Biochemist: The target is a DUF5063 domain-containing protein from Streptomyces: MSDFEENARRSVIVHLHHAYLHLVAVCANLPVPISLPEDFEPRETVAVLERVAEISDDQPMPEDQQADLFTGAIMILAATDLVAAMNARFVEWRPMAAMATLEVALDALHDLMEWQAEND

The starting minibinder is: MKKKTEIERQIRRLQNILRQLEELATNKHYRAIIKFIKRRLDKATDADDIKYVVALALAFLHILGFDDDDPIVQELLDIFEELDDDDDDDDDDD

In silico complex, binder last:
């Protein structure tokens, strides 16, 4: 594995953990709080992310905020899957896609955090 | 000039793909994500913007379980590769 590929993967993983911790904080402050494991463990995190996405509609909050939660969870899931795919076979578009999904996730989560601050 | 026409062509091509994906999506949240991606494409002005949108679409198809052999994935990869080949970095040194 080249230095370029290793640096790209490491950068994605750092951003992935950063985005996941934002989701943990957001979920703790939801109208119906969701307690997520703070330790990032890929197998456990995938199931947790799927669960958050599935129940986003059950949160008593406006549809836009439900969509922000769903988007945050599903985009972090996408990045998690892309990291696994890069570990199996590096392809140039995968780290770009992973970074893009994490930016989308962070944007959605930041919008939701702003809503939470206004409603606190 | 030629580059601007090529960008508009790739935008239309990507718009058609996203519309097809939106029609196939049965989950309202997946449709909302596709609409978000379409709105990002509406703001795209250069090759880097389009590649960003292609990468998002590829990531989304990956979640849905599409593999790299799927025609839709291949068309997205074609757009990505065509924009890489048309990179406009030759104006700096010449």
């Amino acid at each position: 594995m080249s230095d370029f590929e290793e640096n790209a993967r490491r950068s994605v993983i750092v951003h992935l953990h950063h985005a996941y911790l934002h989701l943990v904080a957001v979920c703790a402050n939801l109208p119906v709080p969701i307690s997520l494991p703070e330790d990032f463990e890929p197998r456990e995190t995938v199931a947790v992310l799927e669960r958050v996405a599935e129940i986003s509609d059950d949160q008593p909050m406006p549809e836009d905020q439900q969509a922000d939660l769903f988007t945050g969870a599903i985009m972090i899931l996408a990045a998690t899957d892309l990291v696994a795919a890069m570990n199996a076979r590096f392809v140039e578009w995968r780290p770009m896609a992973a970074m893009a999904t994490l930016e989308v996730a962070l944007d959605a989560l930041h919008d939701l955090m702003e809503w939470q601050a206004e409603n606190d | 000039m030629k580059k601007k026409t090529e960008i508009e062509r790739q935008i239309r091509r990507l718009q058609n793909i996203l519309r097809q994906l939106e029609e196939l999506a049965t989950n309202k949240h997946y449709r909302a994500i596709i609409k978000f991606i379409k709105r990002r494409l509406d703001k795209a002005t250069d090759a880097d913007d389009i590649k960003y949108v292609v990468a998002l679409a590829l990531a989304f198809l990956h979640i849905l379980g599409f593999d790299d052999d799927d025609p839709i994935v291949q068309e997205l990869l074609d757009i990505f590769e065509e924009l890489d080949d048309d990179d406009d970095d030759d104006d700096d040194d010449d």

Structural biologist: All structures here, and all verdicts on whether binding rises, falls or holds, are computed rather than measured.

Biochemist: What do Tyr30Lys and Tyr52Arg do to the binder?

Structural biologist: Tyr30 rests on target Phe70 and Ile74, while Tyr52 covers target Ala100 and hydrogen-bonds to Glu103. The pair brings a predicted loss. Lys30 finds no steady partner, and Arg52 only grazes target Met96 and Ala100. Lost aromatic packing may be responsible, though either mutation could dominate.

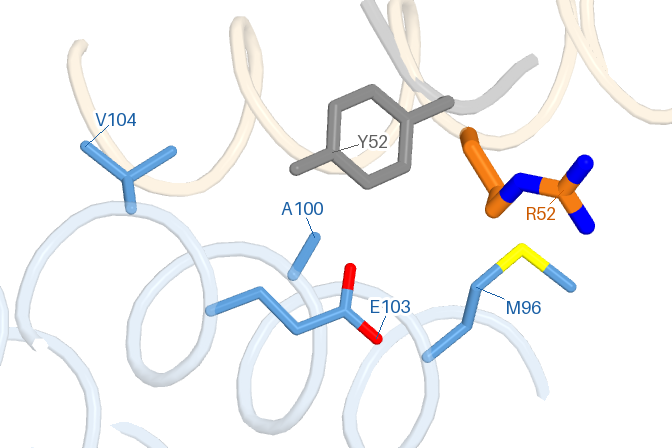
Tyr52Arg near target Met96, Ala100 and Glu103, with the old side chain gray, the new orange and target residues blue. These views use one predicted model apiece and draw its polar contacts as dashes; some don't hold up in repeat predictions, and the text doesn't count them.

Biochemist: And His29Val, on the original design?

Structural biologist: His29 hydrogen-bonds to target Asp57 and lies against Phe70. A loss is predicted. Valine touches target Ala67 and Phe70 but cannot bond to Asp57, which probably matters.

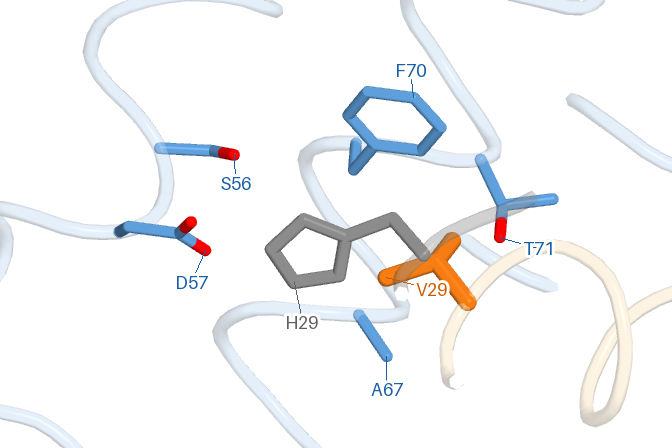
His29Val near target Asp57, Ala67 and Phe70.

Biochemist: What about Phe60Tyr with Asp68Glu?

Structural biologist: Phe60 has no stable target contact, and Asp68, in a loop, forms a salt bridge with target Arg94. This mutant shows a predicted gain and becomes the baseline. Tyr60 stays off the target, while the longer Glu68 reaches both Arg89 and Arg94. That might help, but the pair doesn't separate their contributions.

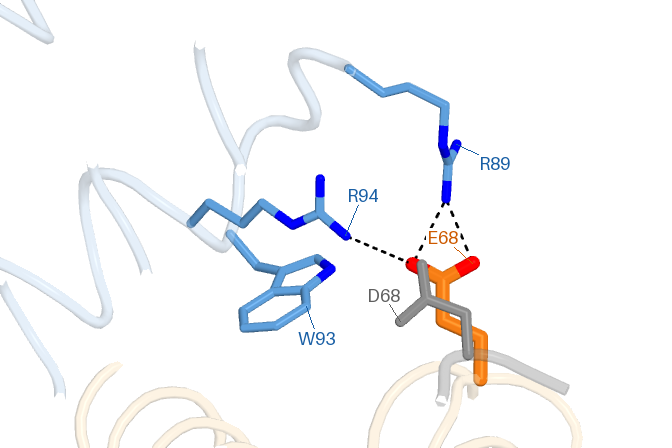
Asp68Glu near target Arg89 and Arg94.

Biochemist: How does Tyr52Leu fare?

Structural biologist: Tyr52 sits against target Ala100 and Glu103, hydrogen-bonding to the latter. The predicted loss is large. Leucine keeps only Ala100, and binder Tyr30 slips off target Ile74. A purely hydrophobic side chain seems poorly suited beside that glutamate.

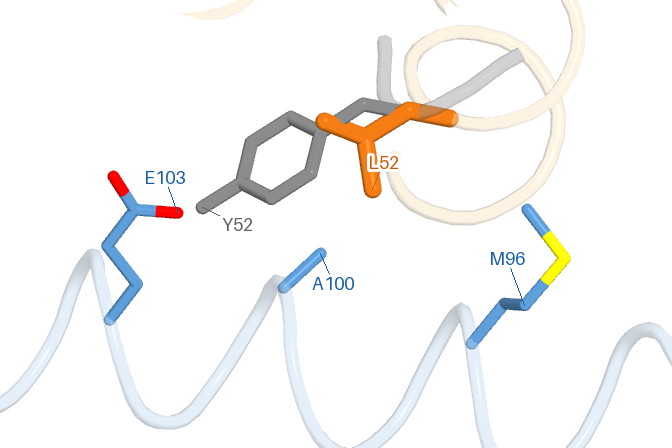
Tyr52Leu near target Ala100 and Glu103.

Biochemist: Suppose Glu68Asp restores the original residue?

Structural biologist: Glu68 pairs with target Arg89 and Arg94. Predicted binding is essentially unchanged, so Glu68 stays. Aspartate merely brushes Arg94, suggesting those salt bridges add little and the earlier gain may owe something to Tyr60, in a way contacts don't explain.

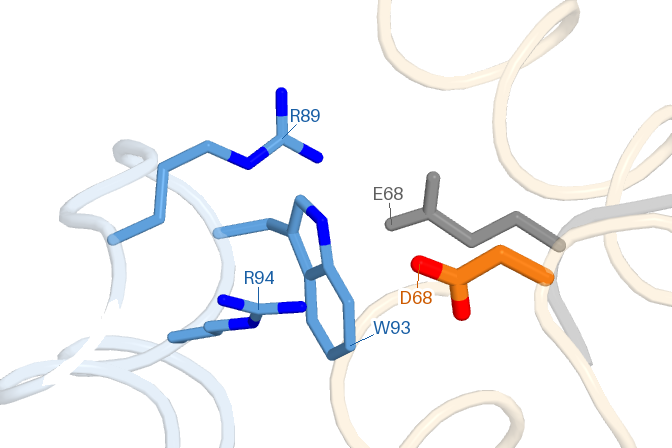
Glu68Asp near target Arg89 and Arg94.

Biochemist: What of Tyr30Ile plus Leu77Tyr?

Structural biologist: Tyr30 covers target Phe70 and Ile74; Leu77, in the binder's fourth helix, meets target Trp93. They produce a large predicted loss. The binder can't be placed reliably, so there are no trustworthy contacts to explain it or single out either mutation.

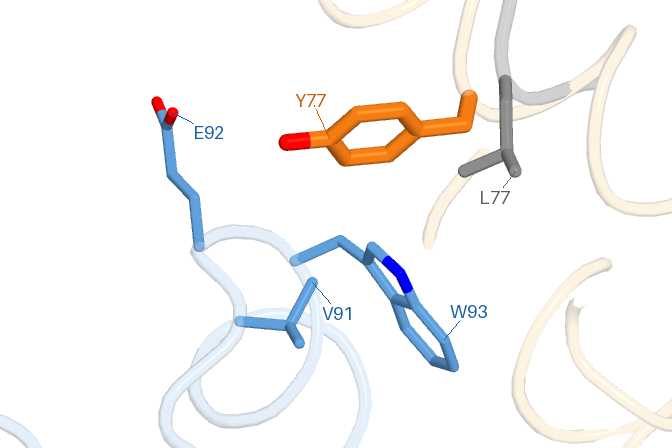
Leu77Tyr near target Glu92 and Trp93.

Biochemist: And Leu56Ala with Glu68Asp?

Structural biologist: Leu56, in the binder's third helix, nestles against target Ala100, Thr101 and Val104, and Glu68 bridges to the target arginines. The prediction is a loss. Ala56 hardly reaches the surface, Asp68 disengages, and binder Tyr52 loses its hydrogen bond. Since Glu68Asp alone is neutral, the missing leucine bulk is the likelier cause.

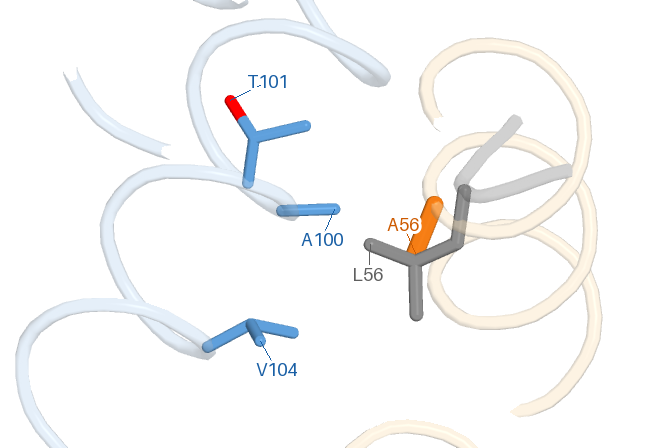
Leu56Ala near target Ala100, Thr101 and Val104.

Biochemist: What happens with His62Leu?

Structural biologist: His62 leans on target Asp81 and Leu82. A predicted gain makes this the baseline. Leucine touches only Leu82; perhaps a flexible side chain fits there better than the ring.

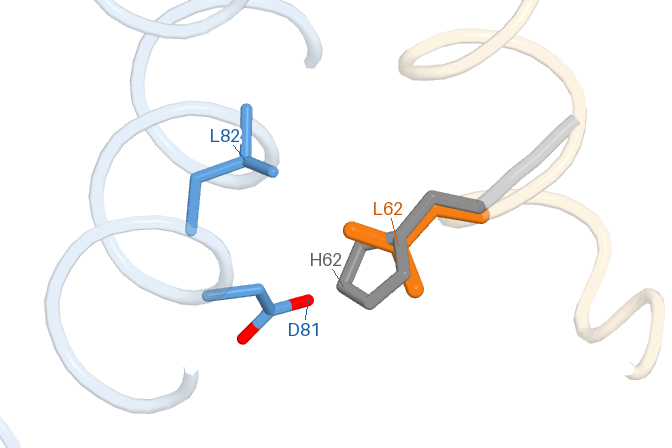
His62Leu near target Asp81 and Leu82.

Biochemist: And Leu62Gln together with Ile63Arg?

Structural biologist: Leu62 contacts target Leu82, and Ile63 contacts target Ile74 and Ala78. Together they give a predicted gain, and both carry forward. Gln62 keeps Leu82 and hydrogen-bonds to the target's Asp81 backbone. Arg63 lies along target Leu77 and Ala78, forming salt bridges with Glu50 and Asp81. Both plausibly suit a patch mixing hydrophobic and acidic groups, though neither is tested alone.

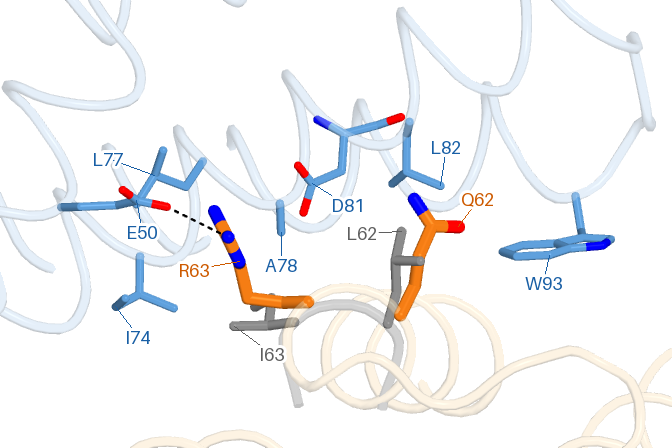
Leu62Gln and Ile63Arg near target Glu50, Ala78, Asp81 and Leu82.

Biochemist: Does Arg40Gln matter?

Structural biologist: Arg40, in the binder's second helix, only skims target Glu103. No real change is predicted, and the baseline stands. Glutamine makes no lasting contact, so the charge seems dispensable.

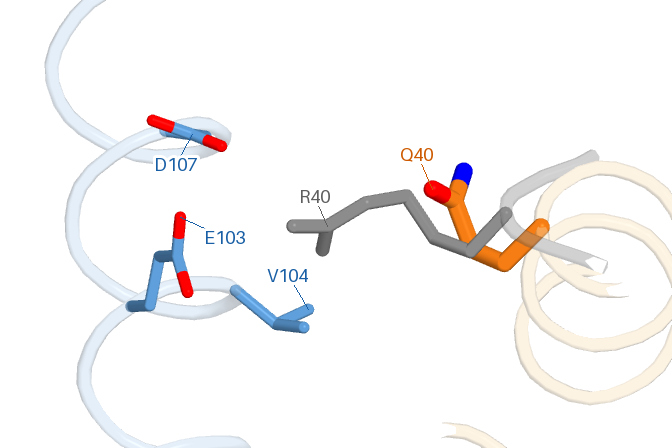
Arg40Gln near target Glu103 and Asp107.

Biochemist: How about Leu58Phe?

Structural biologist: Leu58 presses against target Trp93. The mutant suffers a large predicted loss. Phenylalanine still touches Trp93, so the contacts offer no explanation, though the ring may be too bulky.

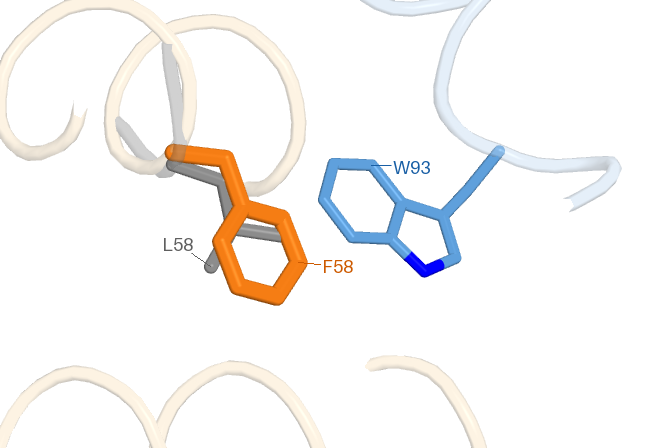
Leu58Phe beside target Trp93.

Biochemist: What about Arg40Asn with Tyr52Met?

Structural biologist: Arg40 grazes target Glu103, while Tyr52 bonds to it and covers Ala100. Here the predicted loss is large. Asn40 has no steady partner, Met52 retains only Ala100, and binder Gln62 loses its backbone hydrogen bond. The resemblance to Tyr52Leu points toward position 52, without clearing Asn40.

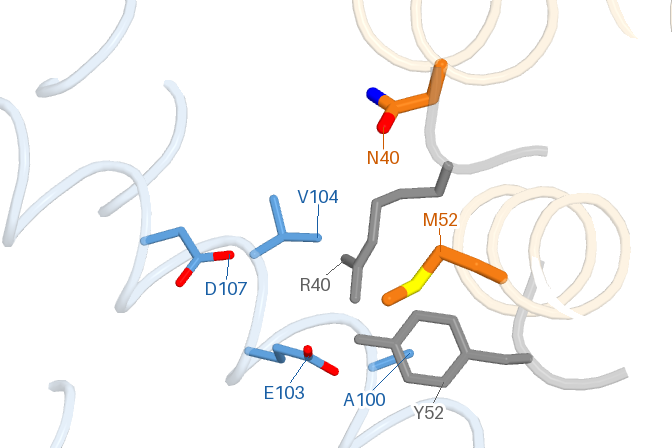
Arg40Asn and Tyr52Met near target Ala100 and Glu103.

Biochemist: And Phe36Ile?

Structural biologist: In this baseline, Phe36 has no consistent target contact. The result is a predicted gain, and Ile36 is kept. It settles onto target Val104, where a compact, branched side chain probably fits better.

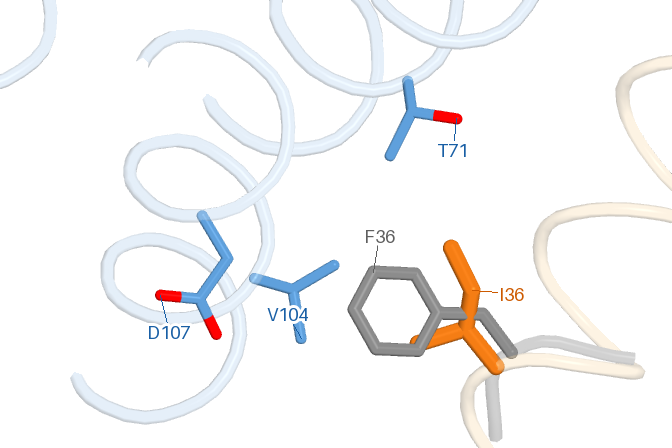
Phe36Ile near target Val104.

Biochemist: What do His29Arg and Ile33Val do?

Structural biologist: His29 bonds to target Asp57 and touches Gln66, Ala67 and Phe70; Ile33 spans target Phe70, Thr71, Ile74 and Met75. Predicted binding holds level, and neither is adopted. Arg29 makes a salt bridge with Asp57 and a hydrogen bond to Gln66, while Val33 keeps only Phe70. The effects could cancel, or both be small.

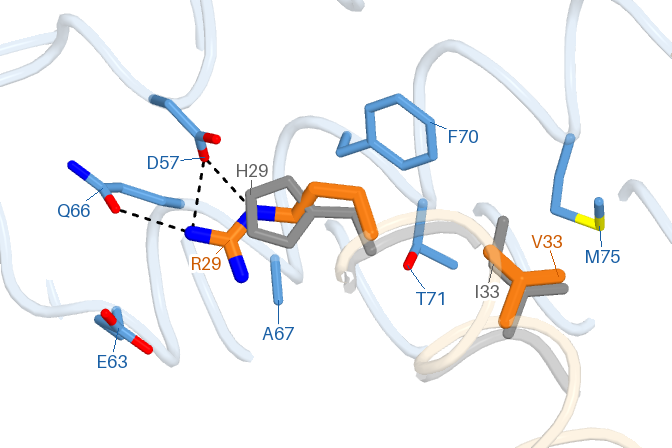
His29Arg and Ile33Val near target Asp57, Gln66 and Phe70.

Biochemist: What about Tyr52Arg by itself?

Structural biologist: Tyr52 still engages target Ala100 and Glu103. The prediction shows no appreciable change, so tyrosine remains. Arg52 moves onto target Met96, and binder Arg40 picks up Val104. The hydrogen bond is apparently replaceable; arginine may suit the acidic surroundings better than leucine or methionine. This also casts suspicion on Tyr30Lys in the first mutant, although the baseline differs.

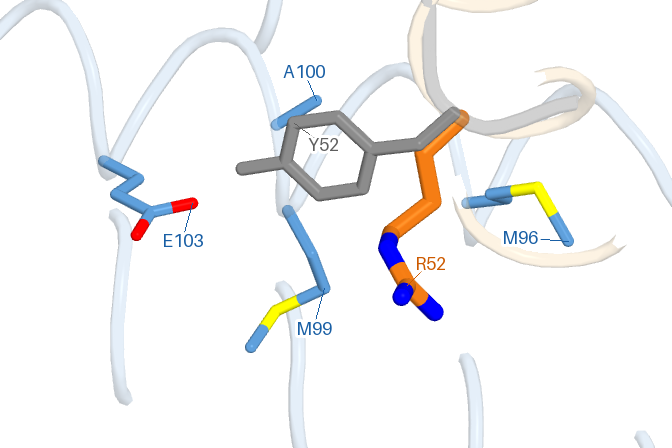
Tyr52Arg near target Met96, Ala100 and Glu103.

Biochemist: And Asp84Lys?

Structural biologist: Asp84 sits near the like-charged target Glu92. The swap is predicted to be neutral and isn't kept. Lysine forms a salt bridge with Glu92, but binder Lys51 leaves target Met96. If the charge pair is exposed to water, it may be worth little.

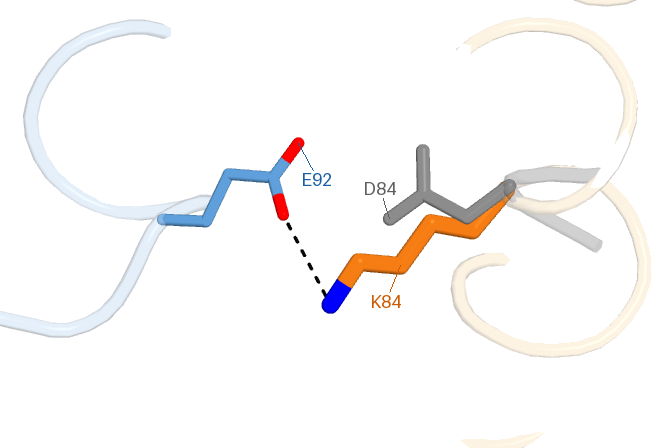
Asp84Lys beside target Glu92.

Biochemist: How does His29Arg do with Lys51Ile?

Structural biologist: His29 bonds to target Asp57, and Lys51 rests on target Met96. Predicted binding stays about the same, as does the baseline. Arg29 pairs with target Asp57 and Glu63 and bonds to Gln66. Ile51 keeps Met96, perhaps simply replacing lysine's hydrocarbon stem, while binder Ala55 loses that contact.

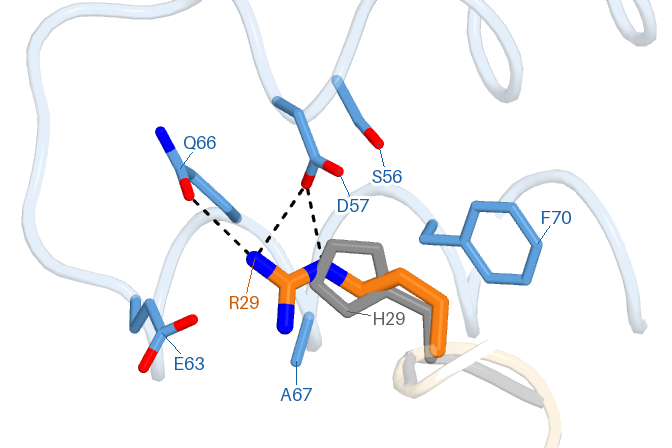
His29Arg near target Asp57, Glu63 and Gln66.

Biochemist: And His29Arg alone?

Structural biologist: Histidine has its bond to target Asp57 and its packing around Phe70. Neither gain nor loss is predicted, so it stays. Arginine again engages target Asp57, Glu63 and Gln66, suggesting either polar residue serves. It also implies that Ile33Val and Lys51Ile each cost little alongside it.

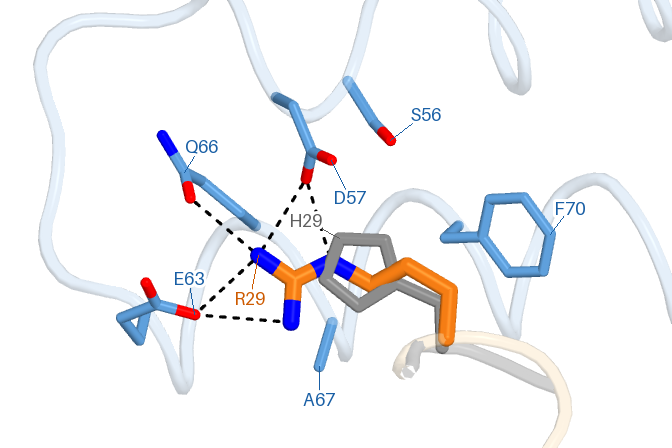
His29Arg near target Asp57, Glu63, Gln66 and Phe70.

Biochemist: Which design is best overall?

Structural biologist: The one carrying Phe36Ile, Phe60Tyr, His62Gln, Ile63Arg and Asp68Glu, with a large predicted gain over the start and a confidently modelled interface: MKKKTEIERQIRRLQNILRQLEELATNKHYRAIIKIIKRRLDKATDADDIKYVVALALAYLQRLGFDEDDPIVQELLDIFEELDDDDDDDDDDD

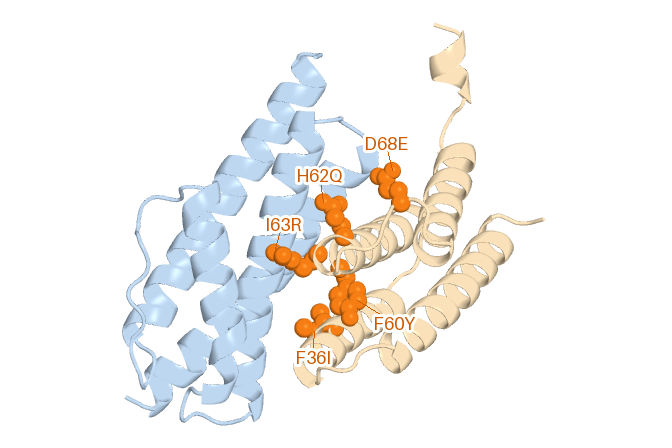
The final complex, with the target pale blue, the binder pale orange and side chains that differ from the start as orange spheres.

Biochemist: So what does this target want from a binder?

Structural biologist: The predictions favor close-fitting hydrophobic side chains bordered by polar ones. Binder Tyr30 and Ile33 cover target Phe70 and Ile74, Ile36 and Leu56 meet target Val104, and Leu58, Leu77 and Phe80 gather around target Trp93. Binder position 29 prefers histidine or arginine facing target Asp57, and position 52 tyrosine or arginine. Binder Gln62 and Arg63 are favored together near target Glu50 and Asp81, as are Tyr60 and Glu68 as a pair.

The predictions argue against valine at binder position 29, phenylalanine at 58 and leucine at 52. From paired mutations, they also caution against methionine at 52, shrinking Leu56, and replacing Tyr30 or Leu77. Extra salt bridges at binder positions 29, 68 or 84 bring no clear predicted gain by themselves.